# Fitting Two Helices to a Bartonella Pyrophosphokinase

A binder pays for every polar group it strips of water, unless it supplies a new partner. That is the chemical problem at this site on Bartonella 2-amino-4-hydroxy-6-hydroxymethyldihydropteridine pyrophosphokinase, where greasy side chains lie among charges, amides and exposed backbone. The surface spans a helix, strands and loops, and our 65-residue minibinder approaches it with two helices.

The target sequence: MKAWLGLGGNIGDVCSTFKNALTFLQETNELIVLTSSHLYKTSPWGRVDQNDFLNLCLLIETTLDPEKLLDKCLYVEKKSGRQRIEKWGPRTLDIDILAYENISYLKTEKLTLPHPFLTERAFVLRPLNDIAPELIISGKTIRQWNAEVVDDNIEKLNFEFIV

The starting binder: SIRRLKRERAALKAELRILRREFEEAKRSGDKAESSFLFRLIREVFNLYIRTDMELEAEEEAARQ

Backbone model:
């Protein structure tokens, strides 16, 4: 089954954190990464004392169902020393399940698919548009949602991060 | 050396592109044995690509100092 993940962080060497997360995600024969987006940088508006956020999206192939995939994502976050000091403060690594193949809606105690508010967040839509512009969420393609959400604080980074 | 690592990274990237194409083709044809084999191989090659990329980053950083 295919799934789309969002990665985010702003503490330490975020690029290395993301690369290590990719190896942890694939450390068992349950998940492979098929494609990654470009990195996107979000500058904190008016906050010169915070690091920029980096975001990317992944297309994966997995044998895990959605709840087991969530358990894997939480495990990888924990291995990366997840810190959530403030609700809006710095974070080592977040891994979110954005969507899962052939699931138009799922809600459990721990998981909602598609991810809540993904169609409102430029830092999700920009990288997701790199890898899944034709994916339909809530009646529109990611390309359509991406064009409708304006955010001046997001910059696509021009180097290849991961293939 | 940096040159060697760049060549290795490029070779692994090219291999991943081929393996991923073959994986999707095996899935489309319903060949479960081939798709399972390619799944494992893609995982191994991708992990090697990441390690090579990180080693190259470390050597490039050292060369700048």
């Amino acid at each position: 089954m295919k799934a789309w993940l969002g990665l985010g962080g702003n503490i330490g060497d975020v690029c290395s954190t993301f690369k290590n997360a990719l190896t942890f995600l694939q450390e068992t024969n349950e998940l492979i990464v098929l494609t990654s987006s470009h990195l996107y940088k979000t500058s904190p508006w008016g906050r010169v004392d915070q690091n920029d956020f980096l975001n990317l999206c992944l297309l994966i192939e997995t044998t895990l169902d959605p709840e087991k995939l969530l358990d894997k994502c939480l495990y990888v976050e924990k291995k990366s020393g997840r810190q959530r000091i403030e609700k809006w403060g710095p974070r080592t690594l977040d891994i979110d399940i954005l969507a899962y193949e052939n699931i138009s809606y799922l809600k459990t105690e721990k998981l909602t698919l598609p991810h809540p508010f993904l169609t409102e967040r430029a830092f999700v839509l920009r990288p997701l548009n790199d890898i899944a512009p034709e994916l339909i969420i809530s009646g529109k393609t990611i390309r359509q949602w991406n064009a409708e959400v304006v955010d001046d604080n997001i910059e696509k980074l021009n180097f290849e991060f991961i293939v | 050396s940096i040159r060697r690592l760049k060549r290795e990274r490029a070779a692994l990237k090219a291999e991943l592109r081929i393996l991923r194409r073959e994986f999707e083709e095996a899935k489309r044809s319903g060949d479960k044995a081939e798709s399972s084999f390619l799944f494992r191989l893609i995982r191994e090659v991708f992990n090697l690509y990441i390690r090579t990329d990180m080693e190259l980053e470390a050597e490039e950083e050292a060369a700048r100092q």

All structures and outcomes here are computer predictions, not measurements. Each mutant is built from the current lead, initially the starting binder, and compared with it. Replacements are always in the binder.

## Glu34 to Arg

As a result of changing Glu34 to Arg, predicted affinity holds about level. Neither side chain makes a steady target contact from this position on the second helix, which probably explains why even a charge reversal passes unnoticed. Glu34 stays.

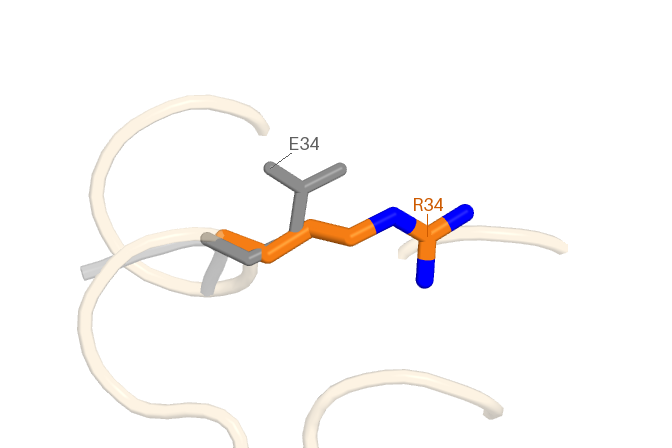
Glu34 to Arg, with the old side chain gray and the new one orange; target residues, blue in these close-ups, are too distant to appear. These views use one predicted model apiece and draw its polar contacts as dashes; the text counts only contacts that most of the models share.

## Arg43 to Tyr

The modelled interface after changing Arg43 to Tyr is plausibly less stable. From the second helix, arginine hydrogen-bonds to the backbone of the target's Gln26 and Glu27 and lies against Gln26, Thr28, Asn29 and Ile32. Tyrosine keeps all of these contacts, so they do not explain the decline. Arg43 stays.

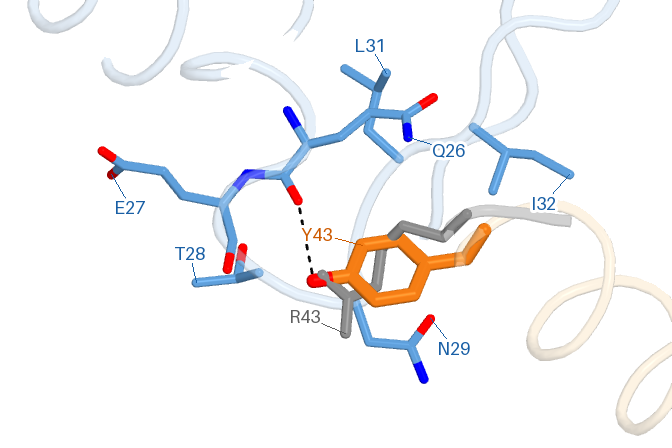
Arg43 to Tyr, beside target residues Gln26 to Asn29, Leu31 and Ile32.

## Arg9 to Lys and Met54 to Leu

After changing Arg9 to Lys and Met54 to Leu, the binder shows a predicted gain in affinity. Position 9, on the first helix, has no steady target contact either way. On the second helix, leucine rests against the target's Lys19, as methionine did. A less flexible side chain may suit the hydrocarbon stem of that lysine, but neither replacement can be credited alone. Both enter the current lead.

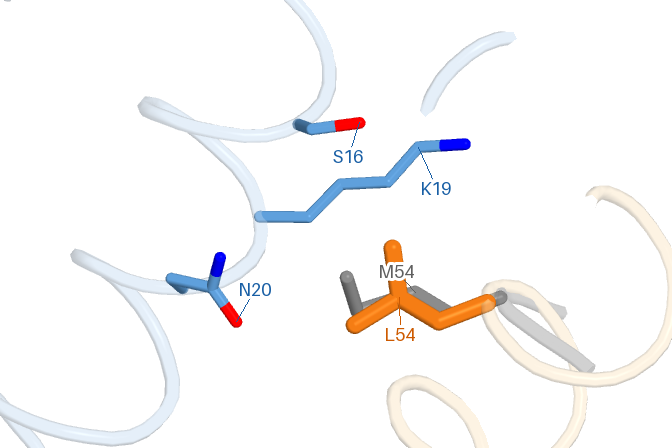
Met54 to Leu, near the target's Ser16, Lys19 and Asn20.

## Phe46 to Ile and Glu57 to Asp

With Phe46 changed to Ile and Glu57 to Asp, the binder is expected to bind less strongly. Both sit on the second helix. Phenylalanine touches the target's Leu22, Gln26 and Val33, while isoleucine reaches only the last two, although the binder's Ile50 picks up Leu22. Aspartate preserves glutamate's salt bridge to the target's Lys19.

Elsewhere, the binder's Arg43 gains hydrogen bonds, its Asn47 loses one, and its Phe23 leaves the target's Ile32. The cost cannot be assigned to either replacement, and neither is kept.

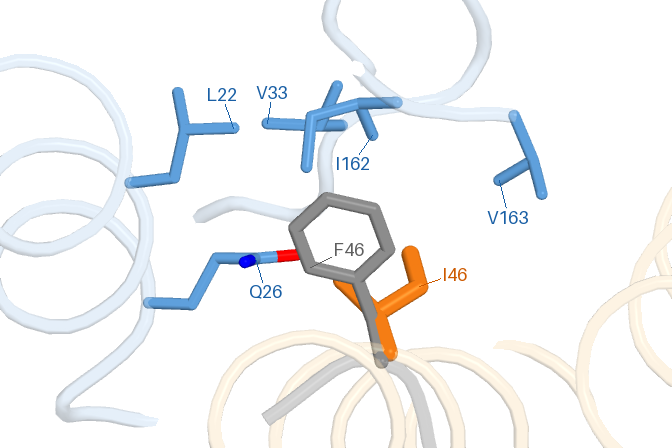
Phe46 to Ile, with the target's Leu22, Gln26, Val33, Ile162 and Val163.

## Phe39 to Arg

Changing Phe39 to Arg makes predicted affinity fall sharply. The ring, on the second helix, lies against the target's Asn29, Glu30, Leu31, Ile32 and Glu61. Arginine retains only Ile32 and Glu61, forming a salt bridge with the latter, and the binder's Asn47 loses its hydrogen bond to the target's Gln26. An exposed charge pair is apparently a poor trade for broad nonpolar coverage. Phe39 stays.

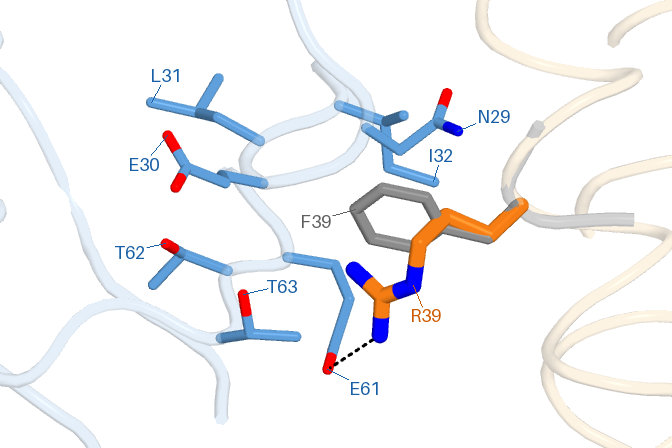
Phe39 to Arg, among target residues Asn29 to Ile32 and Glu61 to Thr63.

## Lys13 to Phe

Once Lys13 becomes Phe, the modelled interface is plausibly far less stable. From the first helix, lysine touches Glu160 and Val163 in the target's C-terminal tail and forms a salt bridge with Glu160. Phenylalanine keeps only Val163. A neutral ring cannot pair with a carboxylate, which may account for the loss. Lys13 stays.

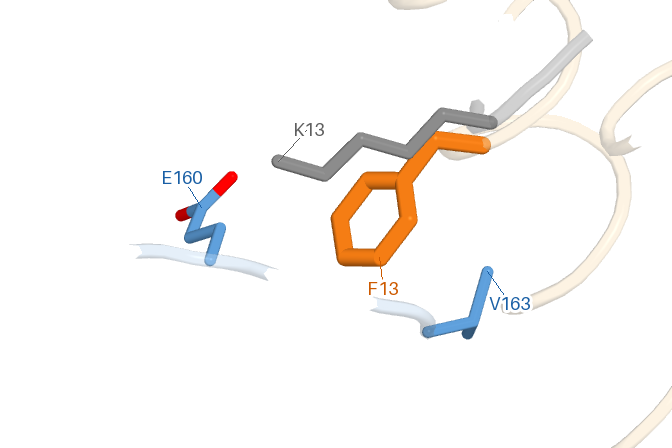
Lys13 to Phe, opposite the target's Glu160 and Val163.

## Phe39 to Tyr

After changing Phe39 to Tyr, the binder shows a large loss in predicted affinity. The mutant cannot be placed reliably on the target, so its contacts are unknown. Tyrosine adds just one hydroxyl, and perhaps the patch around the target's Ile32 and Glu61 offers it neither room nor a well-placed partner. The current lead is unchanged.

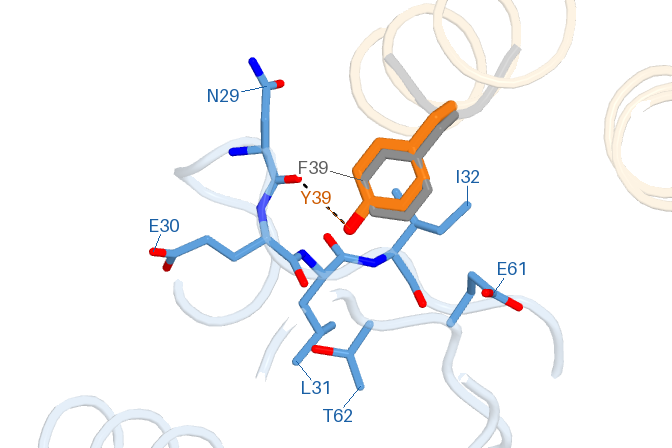
Phe39 to Tyr, with target residues Asn29 to Ile32, Glu61 and Thr62.

## Arg20 to Thr

If Arg20 is replaced by Thr, the binder is expected to bind less strongly. Arginine reaches from the first helix to hydrogen-bond with the backbone of the target's Val33, Leu34 and Val163. Threonine still touches Leu34 but makes none of those bonds, and the binder's Asn47 loses its bond to the target's Gln26. Threonine is probably too short to satisfy this stretch of backbone. Arg20 stays.

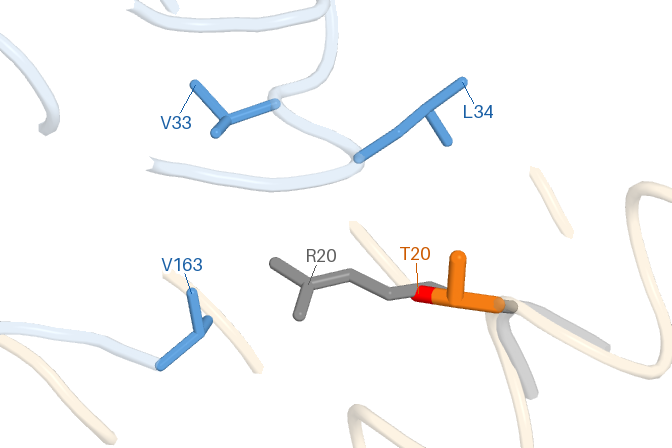
Arg20 to Thr, facing the target's Val33, Leu34 and Val163.

## Leu16 to Gly

As a result of changing Leu16 to Gly, computed affinity drops steeply. This first-helix leucine only grazes the target's Val163, yet without it the binder's Lys13 and Arg20 also lose their contacts with Val163, and Asn47 its bond to the target's Gln26. Glycine favors helices poorly and leaves a gap, so the likely cause is weakened support for neighboring side chains. Leu16 stays.

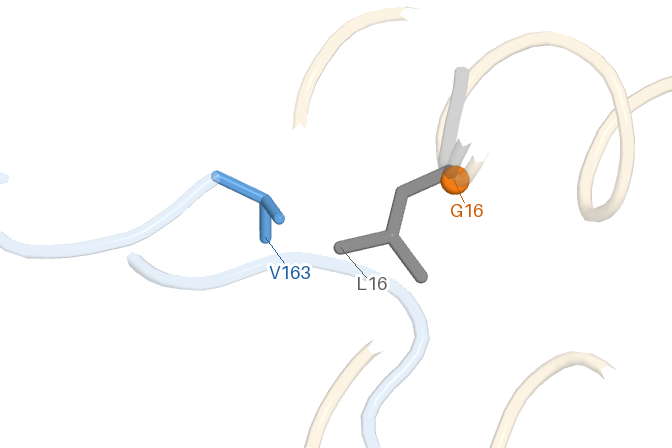
Leu16 to Gly, near the target's Val163.

## Arg43 to Gly and Leu54 to Met

With Arg43 changed to Gly and Leu54 to Met, the modelled interface is plausibly about as stable as before. Glycine gives up arginine's backbone hydrogen bonds and only brushes the target's Gln26 and Ile32. Methionine touches the target's Lys19, as leucine does.

Unless the replacements offset each other, Arg43 contributes less than its contacts suggest. Tyrosine's earlier penalty may therefore reflect an awkward ring more than a missing arginine. Neither replacement is kept.

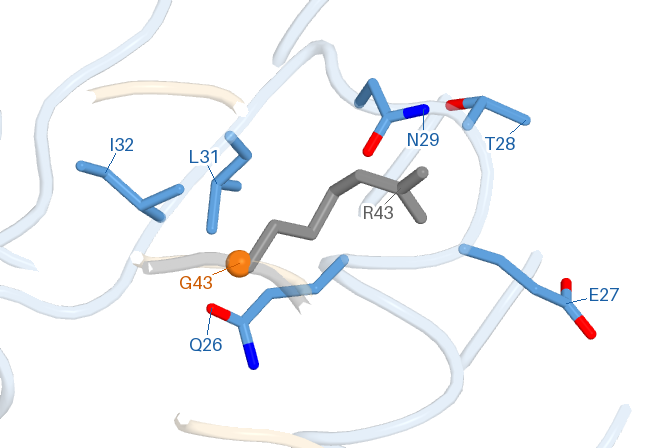
Arg43 to Gly, beside target residues Gln26 to Asn29, Leu31 and Ile32.

## Asn47 to Leu

After changing Asn47 to Leu, the binder gains predicted affinity over the current lead. This second-helix position trades a hydrogen bond with the target's Gln26 for nonpolar contact with both Thr23 and Gln26. The binder's Arg43 also gains a bond to the backbone of the target's Thr28.

Polar residues have carbon surfaces too, and covering them may be worth more than one exposed hydrogen bond. Leucine is also the better helix former. Leu47 joins the current lead.

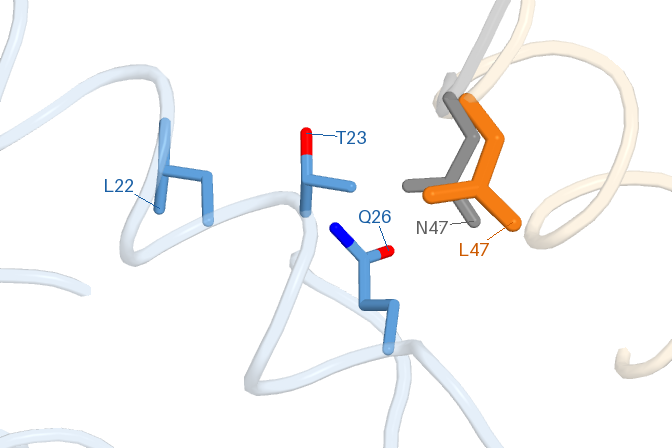
Asn47 to Leu, against the target's Leu22, Thr23 and Gln26.

## Phe39 to His

If Phe39 becomes His, the binder is predicted to bind less strongly. Histidine hydrogen-bonds to the backbone of the target's Asn29 and touches Ile32, but loses Glu30, Leu31 and Glu61. As with arginine, a new polar interaction seems unable to repay the lost coverage. Phe39 stays.

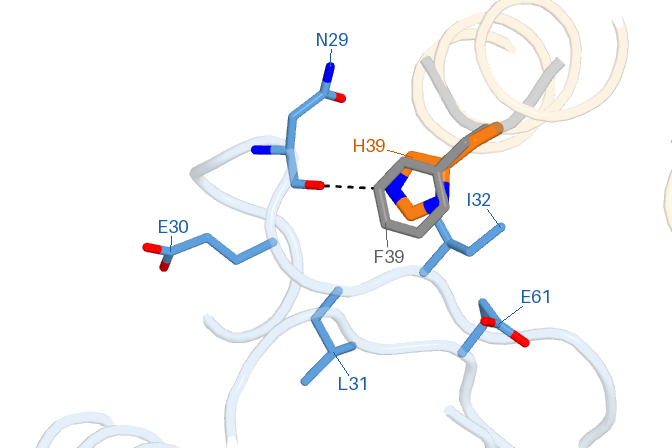
Phe39 to His, among target residues Asn29 to Ile32 and Glu61.

## Tyr49 to Phe

Changing Tyr49 to Phe decreases predicted affinity. On the second helix, tyrosine touches the target's Val163, and phenylalanine touches both Val163 and Ile162. The binder's Leu16 and Asp53 also add contact with the target's Val163 and Lys19, respectively. These gains leave the result unexplained, and no target hydrogen bond is seen for the missing hydroxyl. Tyr49 stays.

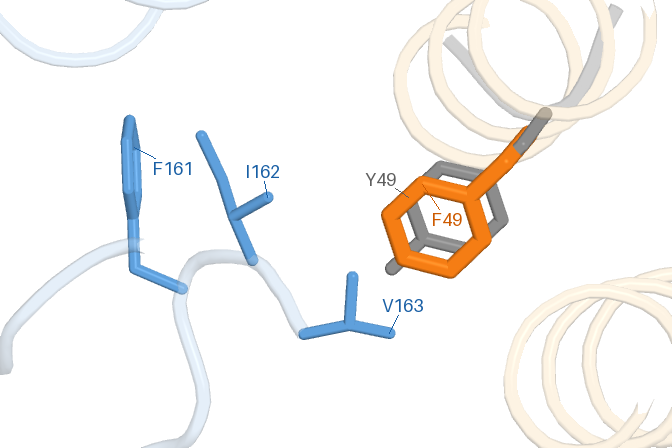
Tyr49 to Phe, beside the target's Phe161, Ile162 and Val163.

## Phe46 to Pro

The predicted interface after changing Phe46 to Pro is plausibly much less stable. Phenylalanine here touches the target's Leu22, Gln26, Val33 and Val163, whereas the mutant has no trustworthy bound arrangement. Proline lacks a backbone NH and tends to kink helices, so it probably distorts the middle of the second helix. It is not kept.

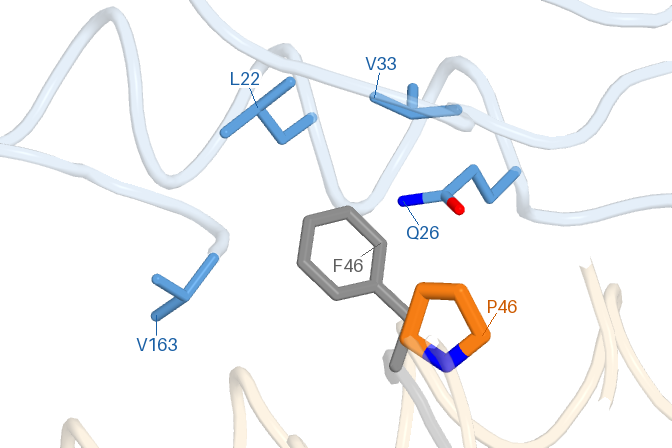
Phe46 to Pro, with the target's Leu22, Gln26, Val33 and Val163.

## Phe46 to Asn

After changing Phe46 to Asn, the binder shows a gain in predicted affinity. Asparagine gives up the target's Leu22 and Val163, stays against Gln26, and hydrogen-bonds to both Gln26 and the backbone of Val33. The binder's Arg20 loses its own bond to Val33 and settles against Val163, while its Arg40 leaves the target's Asn29.

A small amide appears to satisfy polar groups that phenylalanine and isoleucine can only cover, and it lacks proline's backbone constraint. Asn46 joins the current lead.

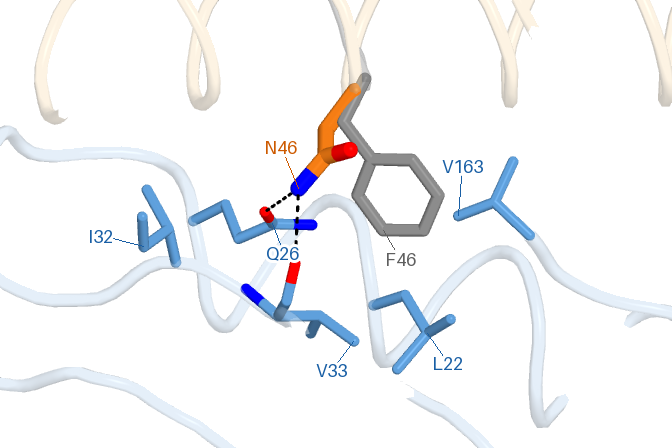
Phe46 to Asn, among the target's Leu22, Gln26, Ile32, Val33 and Val163.

## Phe23 to Tyr

With Phe23 replaced by Tyr, the binder is expected to bind about as strongly. The first-helix ring keeps contact with the target's Glu61 but loses Leu34. The binder's Lys27 no longer rests against Glu61, and its Arg40 regains the target's Asn29. These shifts may simply balance. Phe23 stays.

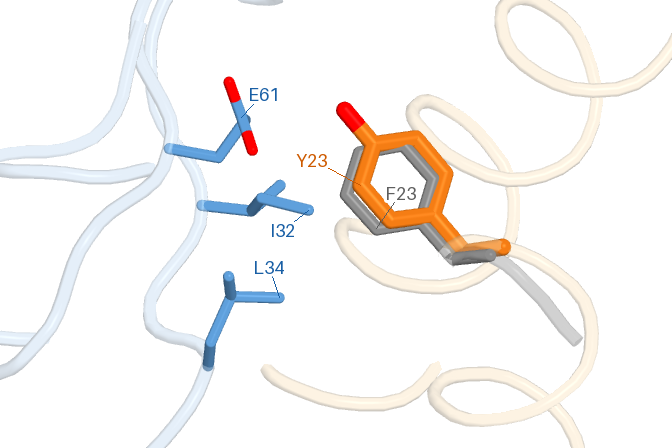
Phe23 to Tyr, near the target's Ile32, Leu34 and Glu61.

## Phe39 to Glu

As a result of changing Phe39 to Glu, predicted affinity falls sharply. No dependable bound structure emerges. Glutamate removes the ring and would put negative charge near the target's Glu30 and Glu61, so lost coverage and repulsion are both plausible causes. Phe39 stays.

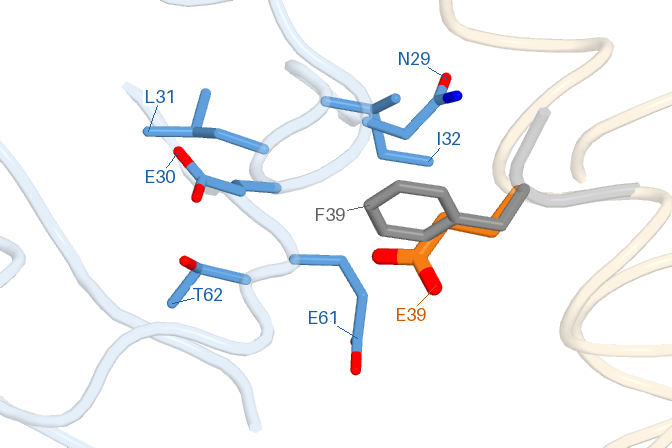
Phe39 to Glu, laid onto the earlier design's pose, with target residues Asn29 to Ile32, Glu61 and Thr62.

## The final design

The best design carries Arg9 to Lys, Phe46 to Asn, Asn47 to Leu and Met54 to Leu. It is predicted to bind far better than the starting binder, and its interface is modelled with confidence.

The final sequence: SIRRLKREKAALKAELRILRREFEEAKRSGDKAESSFLFRLIREVNLLYIRTDLELEAEEEAARQ

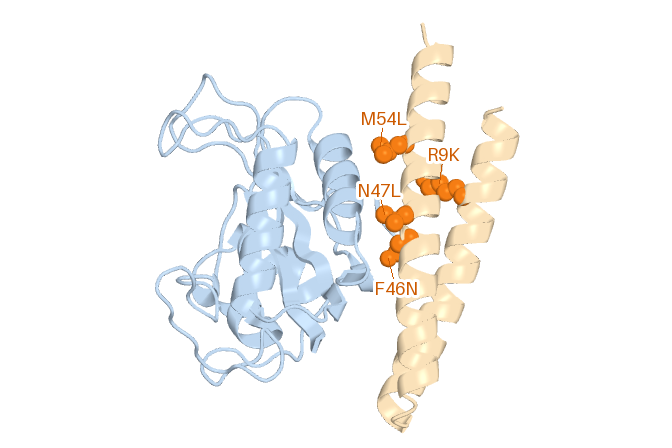
The final complex, with the target pale blue, the binder pale orange and side chains that differ from the start as orange spheres.

## What this target wants

The predictions favor phenylalanine at binder position 39, spread across target residues Asn29 to Ile32 and Glu61. Arginine, tyrosine, histidine and glutamate all do worse there. Around the target's Gln26, they favor a division of labor: a small amide at binder position 46 to bond with Gln26 and the Val33 backbone, and leucine at 47 to cover Thr23 and Gln26.

On the binder's first helix, they favor a long hydrogen-bond donor, Arg20, for the target backbone around Leu34, with hydrophobic Leu16 beside the target's Val163. Lysine is preferred to phenylalanine at binder position 13, although its salt bridge is not a steady feature of the final model. The target's Lys19 ends up with nonpolar neighbors in the binder's Ile50 and Leu54 and acidic partners in Asp53 and Glu57, though none was tested alone.

The predictions argue against glycine at binder position 16, proline at 46, tyrosine at 43 and phenylalanine at 49. Positions 23 and 34 tolerate the replacements tried. Above all, they favor matching each side chain to the particular atoms it faces, since an extra contact or hydrogen bond does not by itself make a better design.